# Mutations in a minibinder against a Nocardia nuclear transport factor 2 family protein

The target was a nuclear transport factor 2 family protein from Nocardia.

Target sequence: MRNESDLHEYLTVYPHQMAFGDDEPGVLVDRWFTPDIDFRNDGYRFDRRALVAHARPARKNAESVRVEVHRALLSNDTFAAHYTLYATLRTTGPTATEICMIGRLAADGRIAEVDQLTRSVPVEGE

Starting binder sequence: SDIYEELIRSDEFIDIMEKAYIKLKKLKINTELAQEFIKAYVEFLKYIAFGNGSVNPKALVELELKVQKELEKH

All structures and outcomes below were computed, and none was tested experimentally.

## Binder helix 3 and the adjoining loop

The first candidate, F50K, was predicted to bind far less strongly than the starting design. Phe50, at the end of binder helix 3, had rested against target Val65, Ala87 and Leu89, whereas with lysine the binder could not be placed reliably. Burying a charge in this nonpolar pocket was probably too costly.

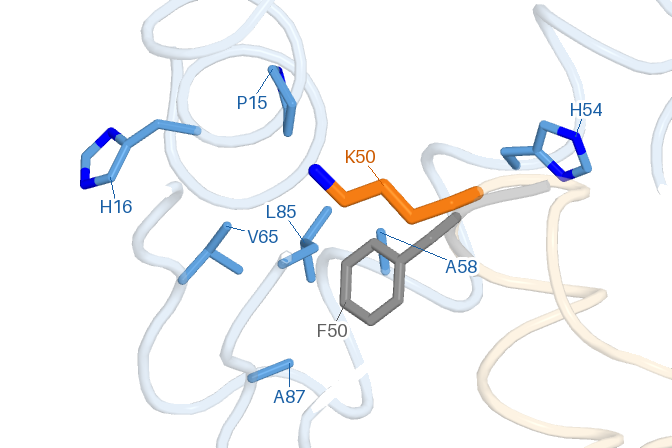
F50K overlaid on the earlier pose near target Val65, Leu85 and Ala87, with the old side chain gray, the new one orange and target residues blue. Only one of the repeated predictions is pictured each time, with dashes for its possible hydrogen bonds; the description keeps to bonds found in a majority of the models.

For N52I, in the following loop, expected binding was stronger, and this candidate became the incumbent. Isoleucine kept asparagine's contacts with target Thr97 and Ile99 and also reached Leu85, suggesting that a nonpolar side chain better suited this face of the target's sheet. Several more distant contacts shifted as well.

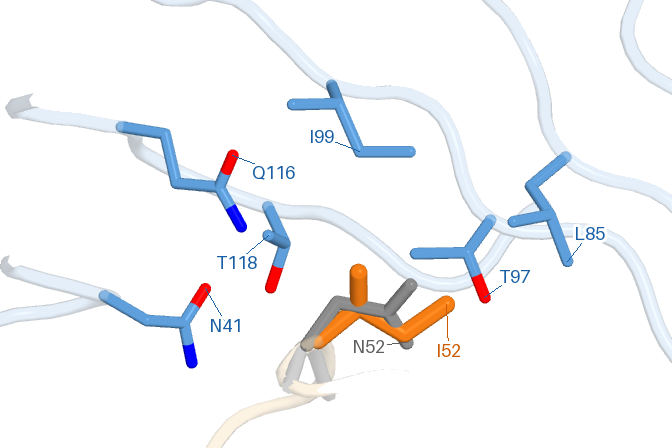
N52I beside target Leu85, Thr97 and Ile99.

The I48T mutation in helix 3 was neutral for predicted affinity and was not kept. Threonine still touched target Pro57, so the smaller branched side chain apparently sufficed. Its backbone also hydrogen-bonded to target His54, as isoleucine's had in the starting design.

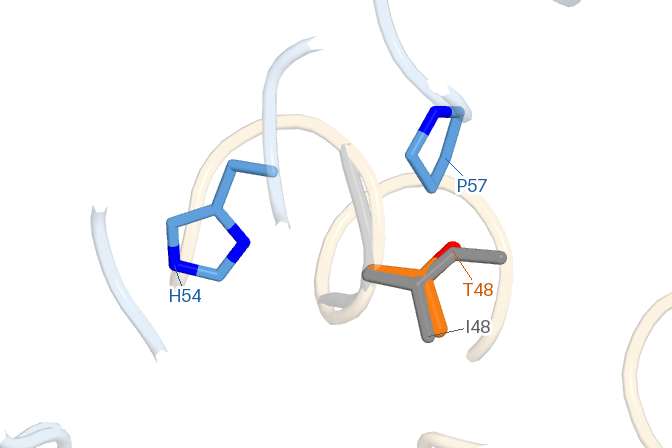
I48T beside target His54 and Pro57.

With I52T, the binder was predicted to bind less strongly than the incumbent. Threonine retained the contact with target Ile99 but lost Leu85 and Thr97. Like asparagine, it probably offered too little nonpolar surface to cover the patch.

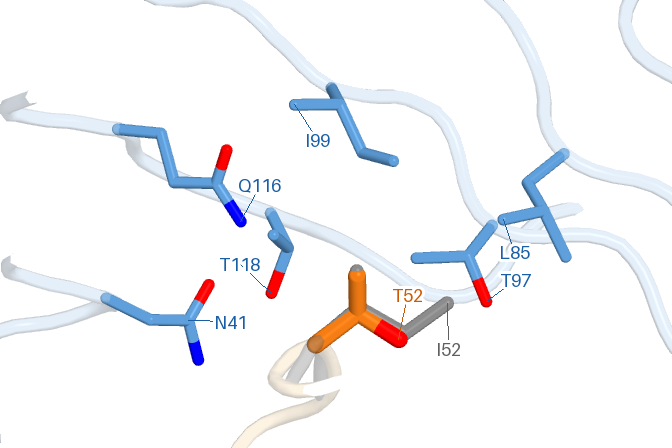
I52T near target Leu85, Thr97 and Ile99.

For K46G, in helix 3, expected binding was weaker. Lysine had hydrogen-bonded to target Thr97 and Ser120, while glycine made no lasting contact, and binder Glu43 also lost its bond to Ser120. Glycine's low helix propensity may have added to the cost.

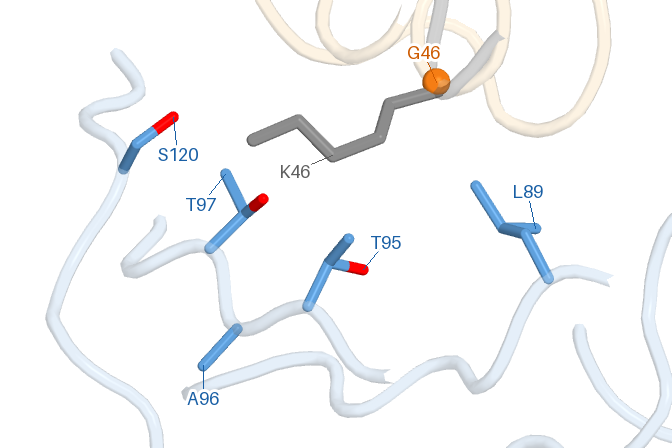
K46G opposite target Thr95, Thr97 and Ser120.

The F44Y mutation, also in helix 3, left modelled affinity about the same and was set aside. Neither ring engaged the target consistently, so the added hydroxyl had no evident partner there.

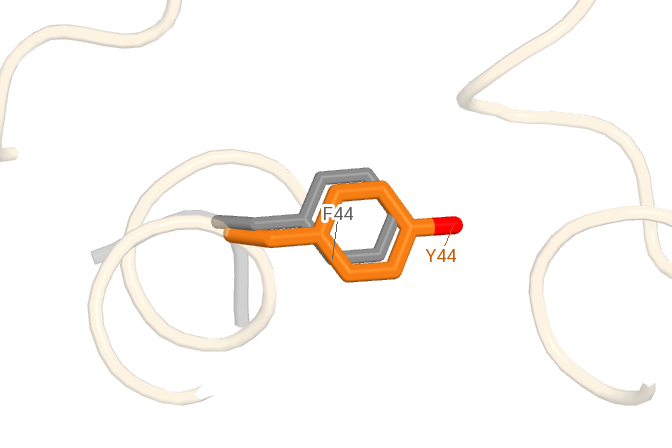
F44Y, with no target residue close enough to be drawn.

## Binder helix 2 and the surface around target Arg56

With D11E, the binder was predicted to bind about as strongly as the incumbent, which was retained. Aspartate had both leaned on target Arg56 and formed a salt bridge with it. Glutamate preserved the bridge, suggesting that either length of acidic side chain could serve.

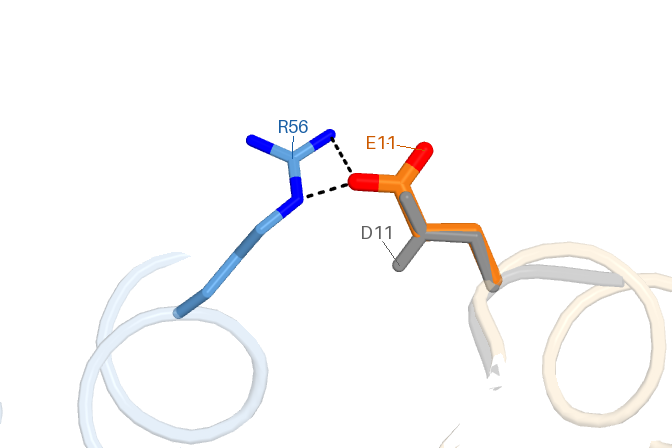
D11E beside target Arg56.

For I14E, expected binding was stronger, and the mutation joined N52I in a new incumbent. Isoleucine had lain against target Pro57, whereas glutamate formed salt bridges with target Arg56 and Lys60 and a hydrogen bond to Asn61. A carboxylate probably complemented this basic surface better than a hydrocarbon. Binder Glu18 also regained its bridge to target Lys60, although some hydrogen bonds elsewhere were lost.

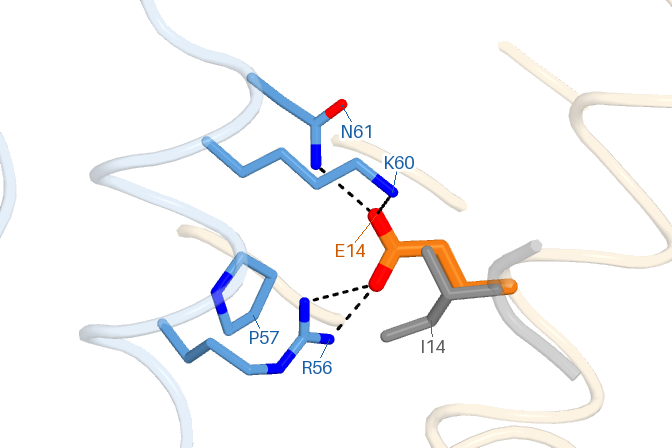
I14E among target Arg56, Pro57, Lys60 and Asn61.

## Contacts with target Asp42 and the helix bearing Ala58

The S54R mutation in the binder's loop was neutral for predicted affinity and was not adopted. Serine had only grazed target Asp42 and Thr118, while arginine formed a salt bridge with the former and hydrogen-bonded to the backbone of the latter. The cost of ordering and desolvating arginine may have offset these gains.

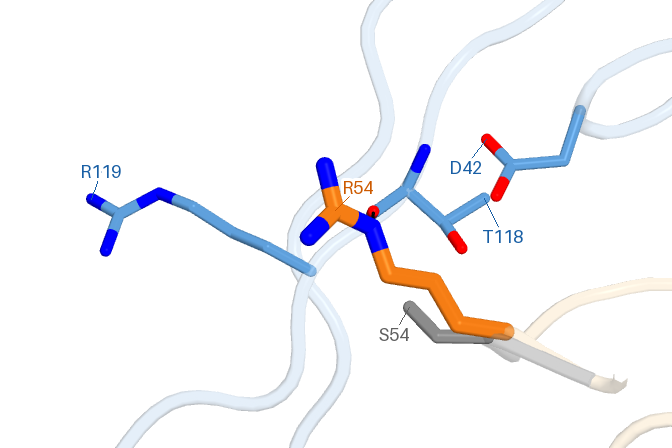
S54R near target Asp42, Thr118 and Arg119.

Carrying A49Q in helix 3, the binder was predicted to bind less strongly. Glutamine touched target Pro57 and Ala58, as alanine had, but its amide gained no hydrogen bond to the target, so its polarity may have been a liability. The salt bridges from binder Glu14 to target Arg56 and from binder Glu18 to target Lys60 also disappeared.

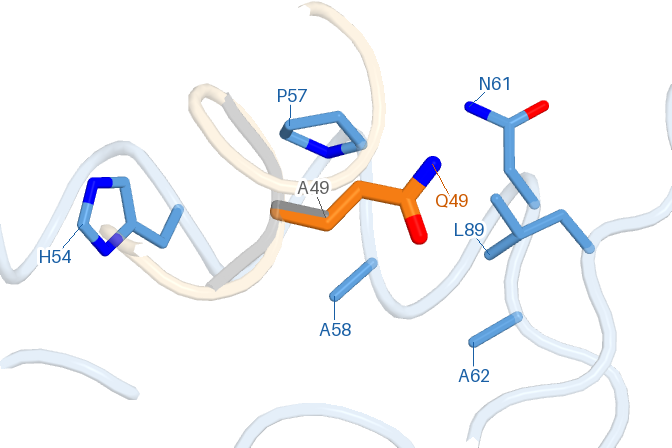
A49Q beside target Pro57, Ala58 and Asn61.

For D11E, now tried alongside binder Glu14, expected binding was on par with the incumbent's, and aspartate stayed. This time the longer side chain touched target Arg56 without a salt bridge. The loss may have mattered little because Glu14 also paired with that arginine.

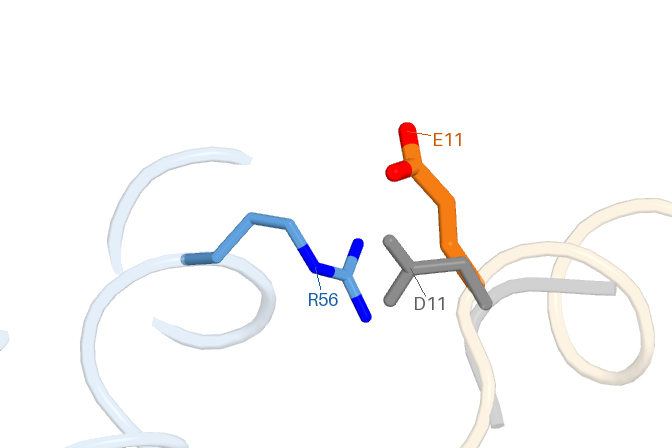
D11E in the later background, next to target Arg56.

The A49L mutation had no clear effect on computed affinity and was not kept. Leucine maintained the contacts with target Pro57 and Ala58 and extended to Asn61 and Ala62, without evident benefit. Its tolerance suggested that glutamine's drawback had been polarity more than size.

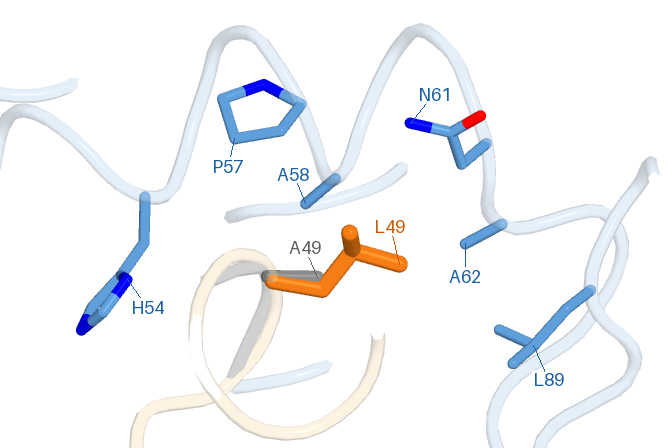
A49L among target Pro57, Ala58, Asn61 and Ala62.

## Contacts along the target's strands

With E43T in helix 3, the binder was predicted to bind about as strongly, and the incumbent stood. Glutamate had made only marginal contact with target Ser120, and threonine made none that persisted. The position appeared peripheral, even though contacts elsewhere were rearranged.

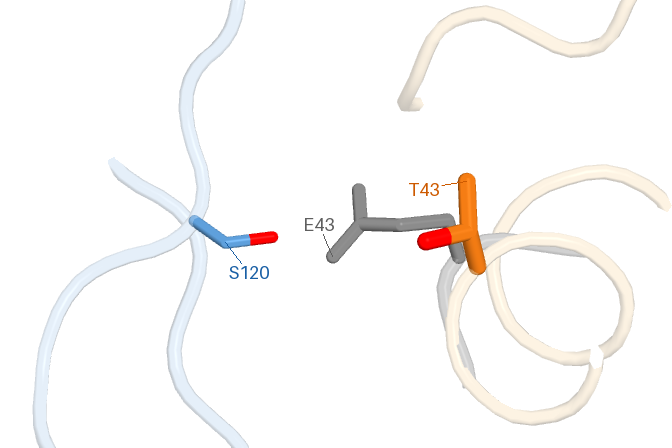
E43T near target Ser120.

For G51A, in the binder's loop, expected binding was far weaker. The glycine backbone had hydrogen-bonded to target Gln116, but the alanine candidate yielded no dependable bound structure. The added methyl may have lacked room, or the turn may have needed backbone angles that favor glycine.

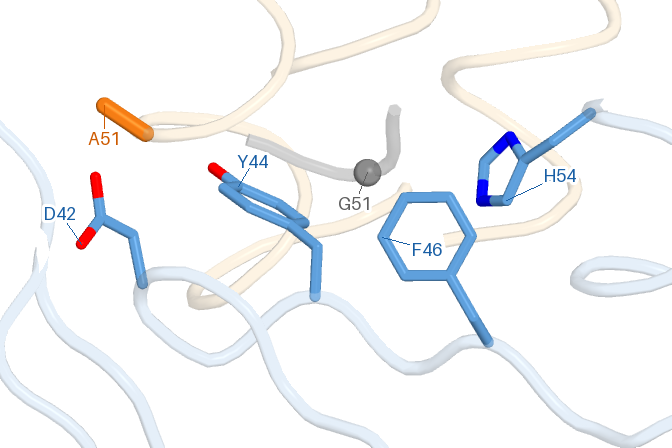
G51A overlaid on the earlier pose near target Asp42, Tyr44, Phe46 and His54.

The L45H mutation in helix 3 sharply reduced predicted affinity. Leucine had packed against target Leu89, whereas histidine merely brushed that residue and target Asn61 and Thr91. The flat, polar ring was probably a poor replacement in a close aliphatic contact.

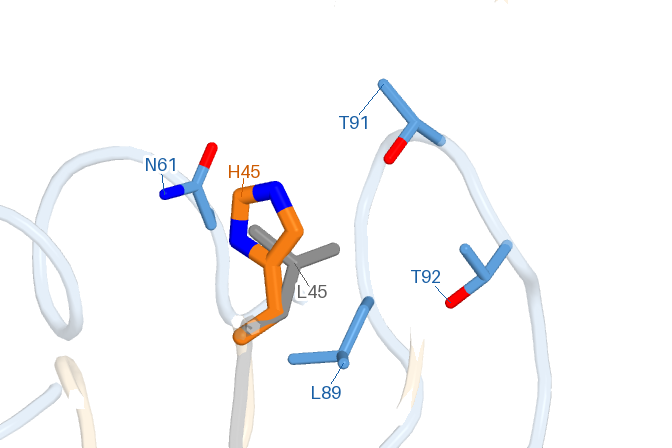
L45H near target Asn61, Leu89 and Thr91.

## The target's Thr91 loop and nearby helix

With K25Q in helix 2, the binder was predicted to bind just as strongly, and lysine was retained. Neither side chain held a stable contact with the target, which likely explained why removing the charge made little difference.

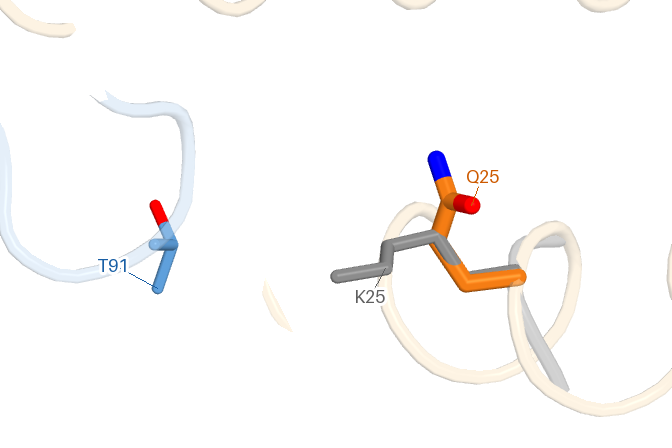
K25Q near target Thr91.

For A49V, expected binding matched the incumbent's, and alanine remained. Valine met the same target residues, Pro57 and Ala58, while binder Lys46 picked up contacts with target Thr95 and Ser120. As with leucine, extra nonpolar bulk seemed to be accepted but not rewarded.

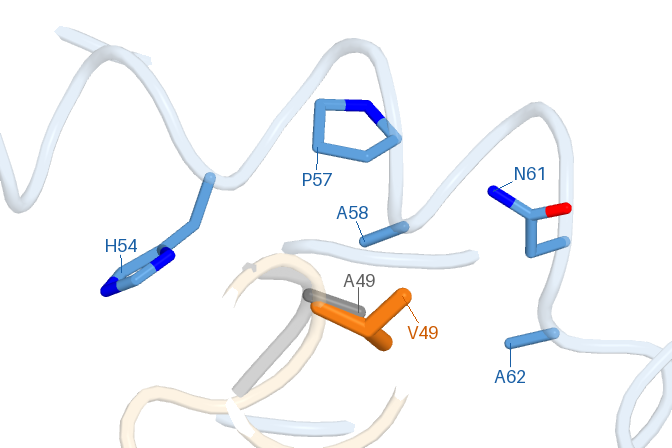
A49V beside target Pro57 and Ala58.

The E18R mutation in helix 2 lowered predicted affinity. Glutamate had formed salt bridges with target Lys60 and Arg90 and rested on Thr91, whereas arginine placed a positive charge near Lys60. Binder Glu14 also lost its bridge to target Arg56. Lost ion pairs and added repulsion probably both contributed.

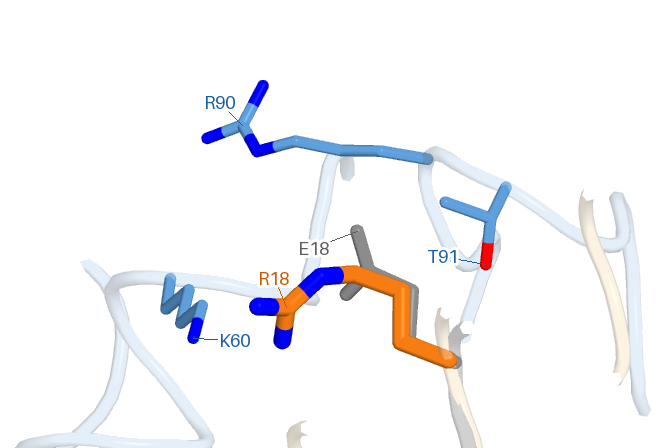
E18R near target Lys60, Arg90 and Thr91.

## The whole interface

The best design carried N52I and I14E. It was predicted to bind far more strongly than the starting design, and its interface was modelled with confidence.

Final binder sequence: SDIYEELIRSDEFEDIMEKAYIKLKKLKINTELAQEFIKAYVEFLKYIAFGIGSVNPKALVELELKVQKELEKH

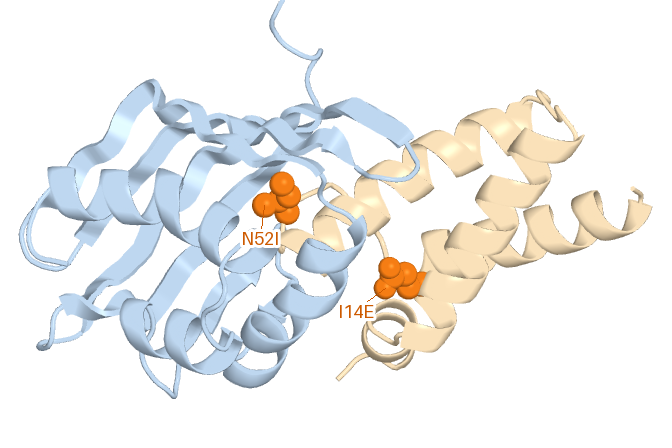
The final complex, with the target pale blue, the binder pale orange and the side chains changed by I14E and N52I as orange spheres.

The predictions favored a nonpolar center, with binder Leu45 against target Leu89, binder Phe50 against target Val65, Leu85 and Ala87, and binder Ile52 against target Leu85, Thr97 and Ile99. They also favored glycine at binder position 51, whose backbone bonded to target Gln116, and lysine at position 46, reaching target Thr97. Beside this center, acidic side chains at binder positions 11, 14 and 18 matched target Arg56, Lys60 and Arg90. Binder position 49 accepted alanine, valine or leucine, and positions 25, 43, 44, 48 and 54 each tolerated the one mutation tried.

The changes to avoid most, according to the predictions, were lysine at binder position 50, even a methyl group at 51, and histidine at 45. Small polar residues at 52, glutamine at 49, glycine at 46 and a positive charge at 18 were also disfavored.